Mutating an antibody Fv against a betaproteobacterial acylphosphatase

Target acylphosphatase: MATSERVCRHLSIHGRVQGVWYRESMRQFAESRAITGWVRNRMDGSVEAMVQGAPEAVEAIIRWAHRGPEAAQVDRVDVSAGDGDFPTFEKRTTG

Starting Fv: VH: EVQLQQSGPELEKPGASVKISCKASGYTFTKFAINWVKQSNGKSLEWIGNIYAGTGSASYNQKFKGRATLTVDKSSSTAYMQLKSLTSEDSAVYYCARFSAETFGLAYWGQGTTLTVSS VL: DIQMTQSPASLSASVGETVTITCRASKNIGDFLAWYQQKQGKSPQLLVYNADKLAEGVPSRFSGSGSGTQFSLKINSLQPEDFGSYYCQHDFIIPFTFGGGTKLEIK

Predicted complex (target, then binder):
Amino acid sequence: MATSERVCRHLSIHGRVQGVWYRESMRQFAESRAITGWVRNRMDGSVEAMVQGAPEAVEAIIRWAHRGPEAAQVDRVDVSAGDGDFPTFEKRTTG
Amino acid sequence: EVQLQQSGPELEKPGASVKISCKASGYTFTKFAINWVKQSNGKSLEWIGNIYAGTGSASYNQKFKGRATLTVDKSSSTAYMQLKSLTSEDSAVYYCARFSAETFGLAYWGQGTTLTVSS
Amino acid sequence: DIQMTQSPASLSASVGETVTITCRASKNIGDFLAWYQQKQGKSPQLLVYNADKLAEGVPSRFSGSGSGTQFSLKINSLQPEDFGSYYCQHDFIIPFTFGGGTKLEIK
């Protein structure tokens, strides 16, 4: 039986992070690890994400987010408490 | 208890197709991806791809893209791998496997399905 | 694709010895590396995840270390049941590639 504990975190990801397959790579990482939530580009050039899952899985995707795919150059990831209940992990449109 | 039960051995001719099944139990099937791994000559391991059972979203190793097709049947909690245009180099043991929710790496493995391709 | 170069390809050691198997990634994979043991005729079994964390039920004589591109699996006080094959795998970005394996034989 998987643990019942779930956490949710909000990520604001800064650097050269758009146009580098960041959102798709994050989805692939999340889905392999039963992480739910969403990821989107922001108008200011950053990437925003909500990540929900087991505490260890959420910690792992936060570490992953600091690196991202090969073409990304991540300068900073701001982590704060997240909110919501997400059944899947989705890529969202720019907002 | 998480279990992944694979279909039995397959014998095929070159050019044919095969479909291997992986029936999952002991967890909520739609929350996890099923990964597929090829083992050649009892040694080399290759990741073929995975499929997220919740959405049917599949990702593939480029080496297998176009020849391997991953699907799921949510109602039976079963994942499938179809491999077409078989050659003798496809002779191998094929595994399905799943990550743990709390850890990473492939924590749960099926028993393997042996595929023999010979003329 | 990220290549995983594992060494040695084979290794013989006596019960009670300490052995180390290494794995090098062609690109920085952080700590997203797993180690597996596979005994003859069986499915692989997870030993280590996130480079240095033991999977449930794995004896403490096993340890993983490393980050970035250089990783090691160490087996202290080798036991007869430790013979078999060992594989590293990264799970950083697809494809999640494996090392070539190390066959460990006990003298």

The site is largely helical, with hydrophobic F29, A57, A60 and W64 among charged E31, R33, E56 and R63, while loops add R67, E70 and T88. Binder residues are prefixed H: (heavy) or L: (light) and numbered sequentially along each chain; target residues have no prefix. All structures and binding outcomes here are computed rather than measured.

Step 1. H:F104, in CDR-H3, lies against R33, E56, A57 and A60. Does H:F104->N strengthen the binder's hold? Prediction: No, binding stays roughly where it was, and the starting design remains the baseline. Asparagine hydrogen-bonds to R33, which may offset the lost packing.

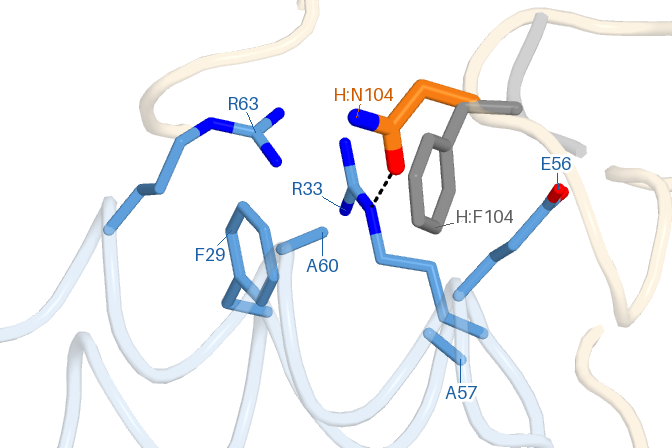
H:F104->N near R33, E56, A57 and A60, with the old side chain gray, the new one orange and target residues blue. Each close-up shows one of several predicted models, with close polar atoms joined by dashes; some don't hold up in repeat predictions, and the text doesn't count them.

Step 2. H:Y52 touches E31 and T88, H:E102 touches T3, and L:D31 forms a salt bridge with R63. What is the expected effect of H:Y52->A + H:E102->D + L:D31->E? Prediction: Diminished binding. The salt bridge survives and H:N50 gains a hydrogen bond to S32, but H:A52 loses T88 and H:D102 only grazes A54 and E56. Reduced packing may be the cost.

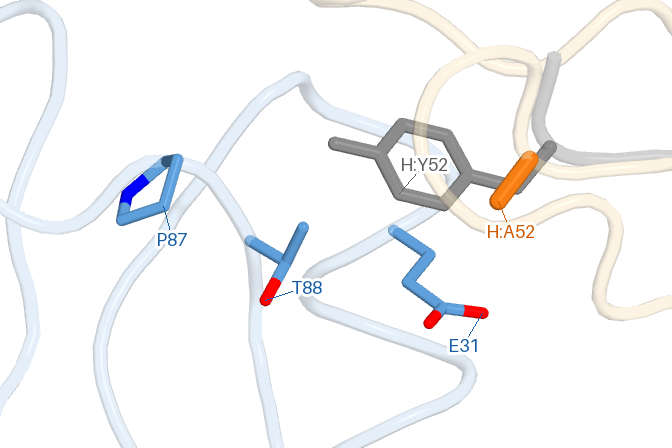
H:Y52->A beside E31, P87 and T88.

Step 3. H:F104->W enlarges the ring that meets R33, E56, A57 and A60. Does the variant gain or lose affinity? Prediction: It loses affinity. Tryptophan keeps the other contacts but gives up E56, suggesting that the bulkier ring fits less well.

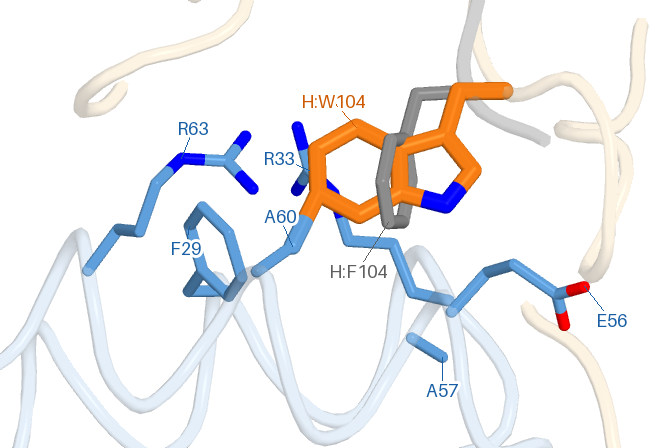
H:F104->W among R33, E56, A57 and A60.

Step 4. H:S57 hydrogen-bonds to R27, H:S59 grazes R27 and Q28, and L:F92 rests on W64 and R67, with a backbone hydrogen bond to W64. True or false: H:S57->G + H:S59->G + L:F92->L strengthens binding. Prediction: False; binding is essentially unchanged. The glycines make no lasting contact, but the binder adopts another pose, where L:L92 touches F29 and makes a backbone hydrogen bond to R33, perhaps compensating.

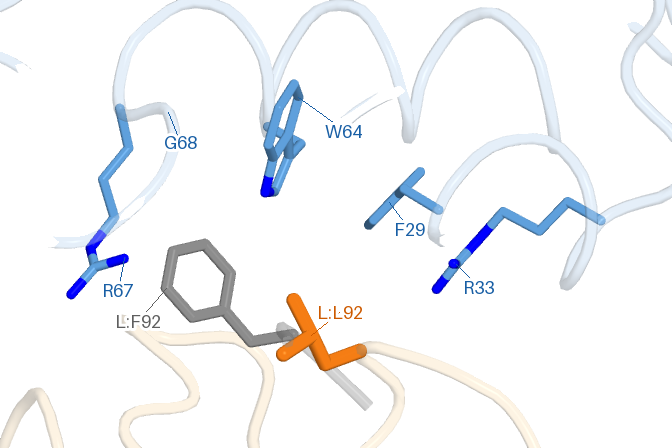
L:F92->L with F29, R33, W64 and R67.

Step 5. H:F32 contacts A34, H:Y52 contacts E31 and T88, and L:N28 contacts R67. Does H:F32->R + H:Y52->E + L:N28->G give better affinity than the baseline? Prediction: No, far poorer affinity. No reliable pose emerges. Removing two aromatic rings and placing a negative charge near E31 are plausible causes.

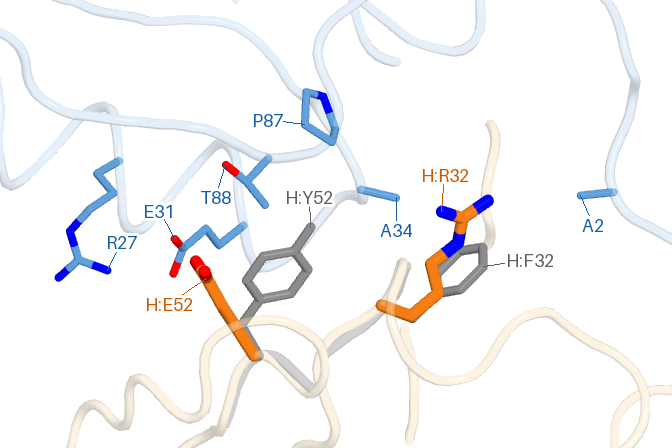
H:Y52->E + H:F32->R laid onto the earlier design's pose, near E31, A34 and T88.

Step 6. H:A101 only brushes A54 and A57. Does H:A101->D strengthen the binder's hold? Prediction: Yes, it strengthens binding and becomes the baseline. Aspartate has no stable target partner, so its effect is probably indirect. Elsewhere, H:N50 and H:S57 gain hydrogen bonds to S32 and E31 respectively, and L:I93 reaches W64, while H:F99 loses S32.

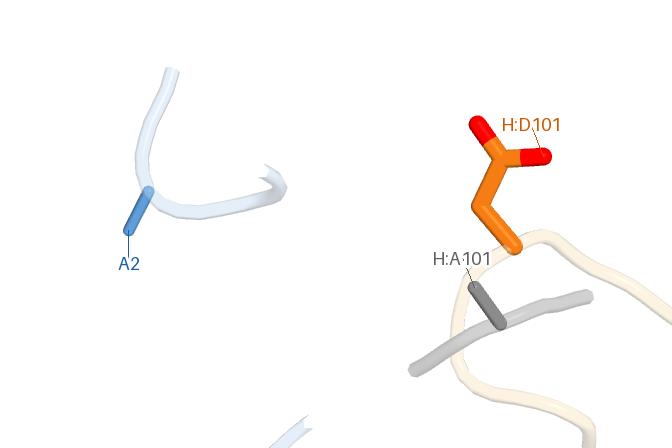
H:A101->D with target residue A2.

Step 7. H:N50 hydrogen-bonds to S32, H:F104 covers E56, A57 and A60, and L:F92 meets W64 and R67. What should H:N50->K + H:F104->W + L:F92->Y do to binding? Prediction: Diminish it greatly. The binder cannot be placed with confidence. Tryptophan is already unfavorable alone, and a long, charged lysine may disrupt the S32 contact.

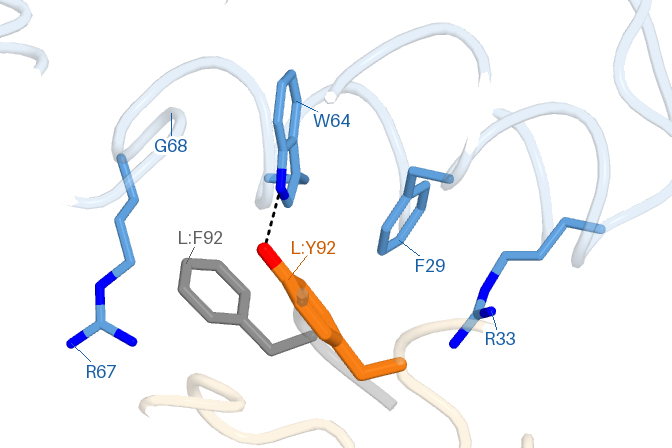
L:F92->Y near F29, R33, W64 and R67.

Step 8. L:I29 grazes R67, and L:F96 sits against S32. Does L:I29->V + L:F96->T gain or lose affinity? Prediction: It loses a great deal. There is no dependable pose to inspect, but the smaller side chains may leave gaps at S32 or beneath the light-chain loops.

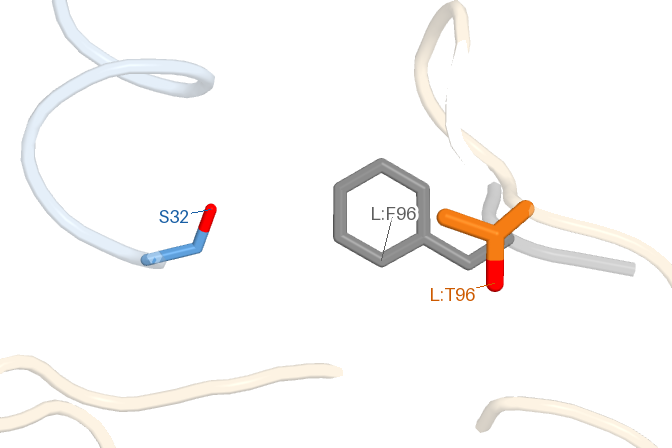
L:F96->T beside S32.

Step 9. L:I29 lies just within reach of R67, while L:F92 contacts both W64 and R67. True or false: L:I29->F + L:F92->L strengthens binding. Prediction: False; binding gets much weaker. L:L92 keeps W64 but loses R67, which L:F29 merely brushes. L:N28 also loses R67, and L:I93 loses W64 and P69, suggesting that both loops are disturbed.

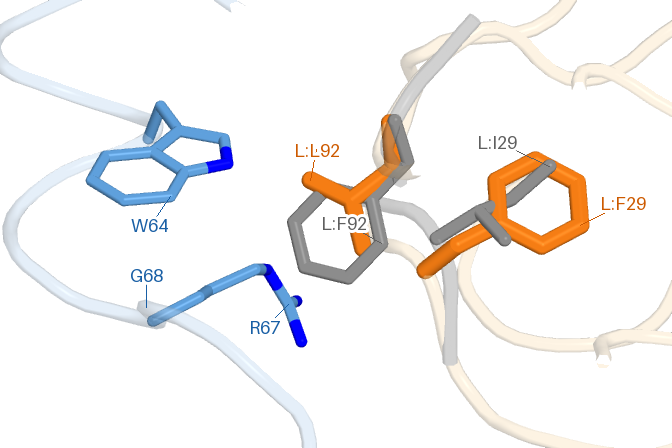
L:I29->F + L:F92->L near W64, R67 and G68.

Step 10. L:D91 holds R33 through a salt bridge, packing and a backbone hydrogen bond, next to L:F92 on W64 and R67. Does L:D91->L + L:F92->L improve on the baseline's affinity? Prediction: No, affinity is far poorer. The pose is uncertain; CDR-L3 probably suffers from losing a polar partner for R33 and an aromatic ring together.

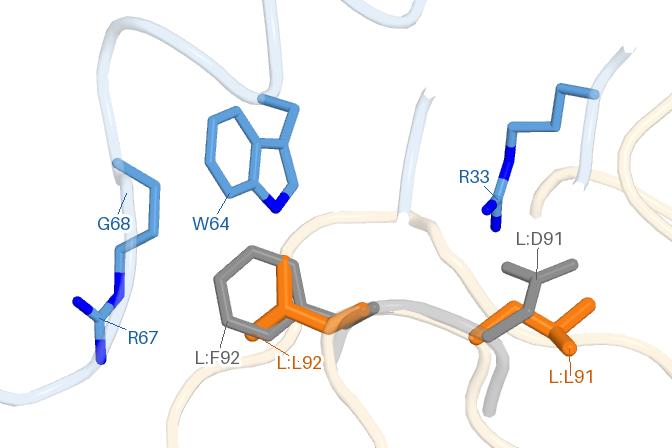
L:D91->L + L:F92->L with R33, W64 and R67.

Step 11. In CDR-L1, L:G30 skims R67, and L:F32 nestles against F29, A60 and W64. Does L:G30->W + L:F32->I tighten the binder's hold? Prediction: No, binding gets much weaker. No convincing complex forms. Isoleucine may cover the hydrophobic patch poorly, or tryptophan may crowd the loop.

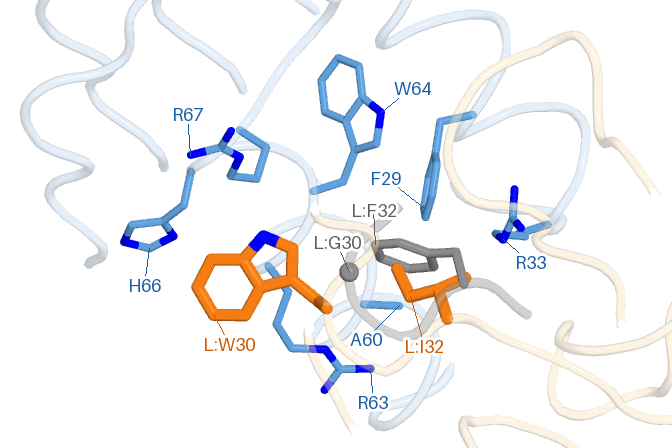
L:G30->W + L:F32->I near F29, A60, W64 and R67.

Step 12. H:T103 touches R33, A34 and A57, while L:G30 hardly reaches R67. What is the expected effect of H:T103->P + L:G30->I? Prediction: Enhanced binding, and both mutations join the baseline. Isoleucine packs against R67, and proline keeps R33 and A57 but not A34. The added packing, a stiffer CDR-H3 or both could be responsible.

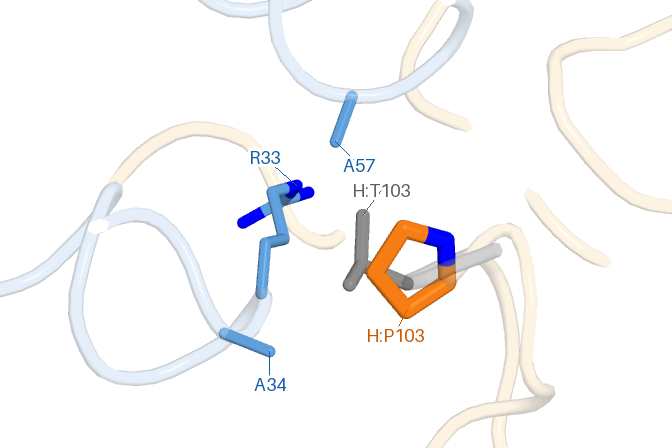
H:T103->P beside R33, A34 and A57.

Step 13. H:Y52 contacts E31 and T88, H:F104 contacts E56 and A60, and L:D91 pairs with R33. Does H:Y52->W + H:F104->Y + L:D91->N gain or lose affinity? Prediction: It loses affinity. H:W52 trades T88 for A34, H:Y104 loses A60, and L:N91 replaces the salt bridge with a hydrogen bond. L:I93 also leaves W64, so several small losses may add up.

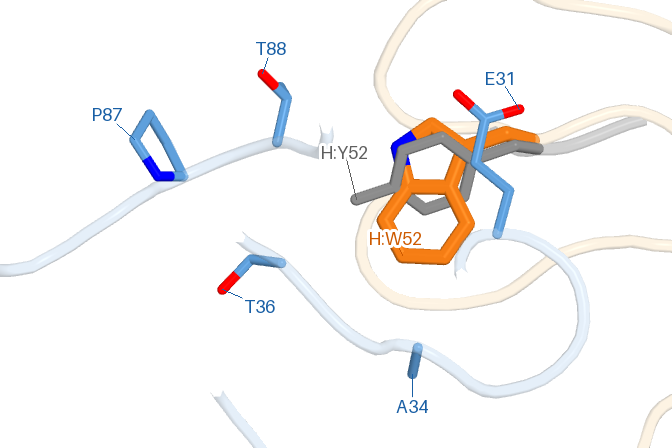
H:Y52->W with E31, A34 and T88.

Step 14. H:T55, in CDR-H2, rests on T88. True or false: H:T55->N strengthens binding. Prediction: False; binding is essentially unchanged, and the baseline stays. Asparagine swaps the T88 contact for a hydrogen bond to E31, apparently an even trade.

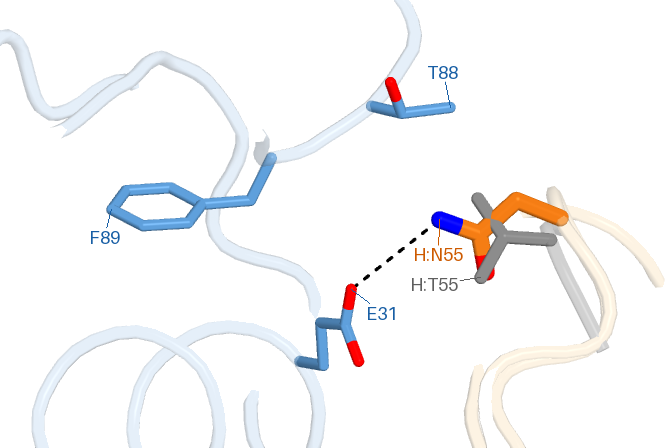
H:T55->N near E31, T88 and F89.

Step 15. L:F32 covers F29, A60 and W64, L:N50 grazes R63, and L:D91 pairs with R33. Does L:F32->R + L:N50->R + L:D91->N give better affinity than the baseline? Prediction: No, far poorer affinity. The binder finds no trustworthy pose. Added positive charge probably repels R33 and R63, while the hydrophobic patch loses its aromatic partner.

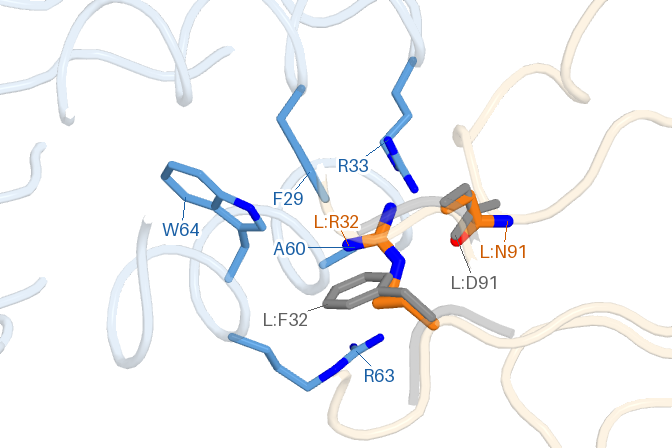
L:F32->R + L:D91->N laid onto the earlier design's pose, near F29, R33, R63 and W64.

Step 16. H:T55 touches T88, H:F104 touches E56 and A60, and L:I94 touches Q28. Does H:T55->N + H:F104->Q + L:I94->M strengthen the binder's hold? Prediction: Yes, it strengthens binding, and all three are carried forward. Hydrogen bonds link H:N55 to E31, H:Q104 to the E56 backbone, and framework L:Y49 to E56. L:M94 keeps Q28, while H:P103 loses A57. Since H:T55->N alone is neutral, the gain likely needs at least one of the others, perhaps through the bonds at E56.

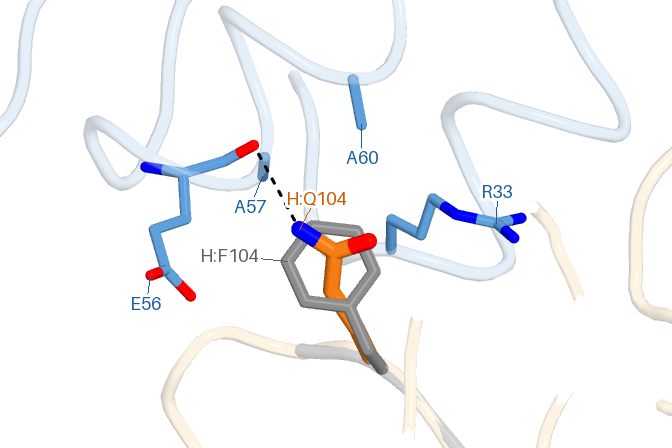
H:F104->Q among R33, E56, A57 and A60.

Step 17. H:Q104 bonds to the E56 backbone, and L:F92 lies on W64 and R67. What should H:Q104->R + L:F92->L do to binding? Prediction: Diminish it greatly. The placement is too uncertain to read contacts, but arginine near R33 may be repelled, and leucine may cover R67 less well.

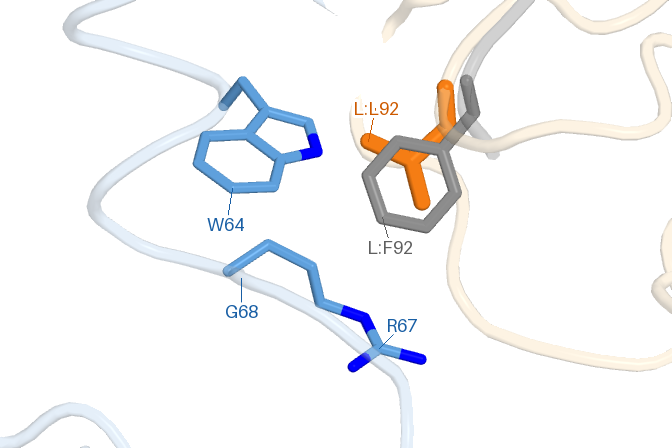
L:F92->L beside W64, R67 and G68.

Step 18. H:Y52 meets E31 and T88, and L:D91 forms its salt bridge with R33. Does H:Y52->N + L:D91->Q gain or lose affinity? Prediction: Neither; affinity is about the same, and the baseline stays. L:Q91 keeps only the backbone bond to R33, and the bonds from H:N50 to S32 and H:S57 to E31 disappear. A hydrogen bond from H:N52 to E31 and new packing of L:F32 against R63 may compensate.

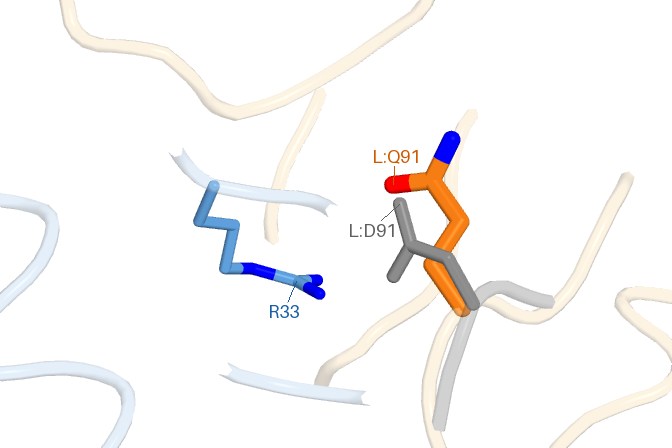
L:D91->Q beside R33.

The best design comes from step 16 and carries H:T55->N + H:A101->D + H:T103->P + H:F104->Q + L:G30->I + L:I94->M. It is predicted to bind far better than the start, with a confidently modelled interface.

Final Fv: VH: EVQLQQSGPELEKPGASVKISCKASGYTFTKFAINWVKQSNGKSLEWIGNIYAGNGSASYNQKFKGRATLTVDKSSSTAYMQLKSLTSEDSAVYYCARFSDEPQGLAYWGQGTTLTVSS VL: DIQMTQSPASLSASVGETVTITCRASKNIIDFLAWYQQKQGKSPQLLVYNADKLAEGVPSRFSGSGSGTQFSLKINSLQPEDFGSYYCQHDFIMPFTFGGGTKLEIK

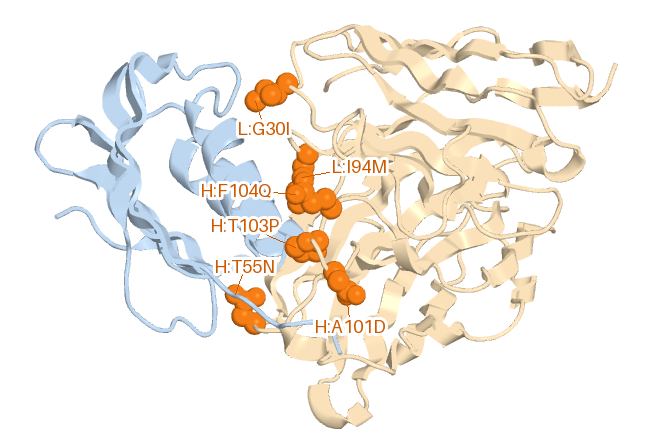
The final complex, with the target pale blue, the binder pale orange and side chains that differ from the start as orange spheres.

On the light chain, the predictions favor hydrophobic cover for F29, A60, W64 and R67, supplied by L:F32, L:F92, L:I93 and L:I30. Every variant replacing L:F32 or L:F92 fares far worse, except one that changes pose, though all carry other mutations too. Around that patch, L:D91, L:D31 and L:K27 complement the charges of R33, R63 and E70. The R33 salt bridge is dispensable in one combination that keeps a polar residue and the backbone bond.

On the heavy chain, they favor hydrogen-bonding side chains at H:N50, H:N55 and H:S57, facing S32, E31 and R27. In CDR-H3 they favor H:D101, probably for an indirect effect, and, within their combinations, H:P103 against R33 and a neutral amide at H:Q104 facing E56.

They argue against tryptophan at H:104. Less certainly, because the mutations come in groups, they also argue against added positive charge near R33 or R63, an acid facing E31, and shrinking the light chain's aromatic contacts.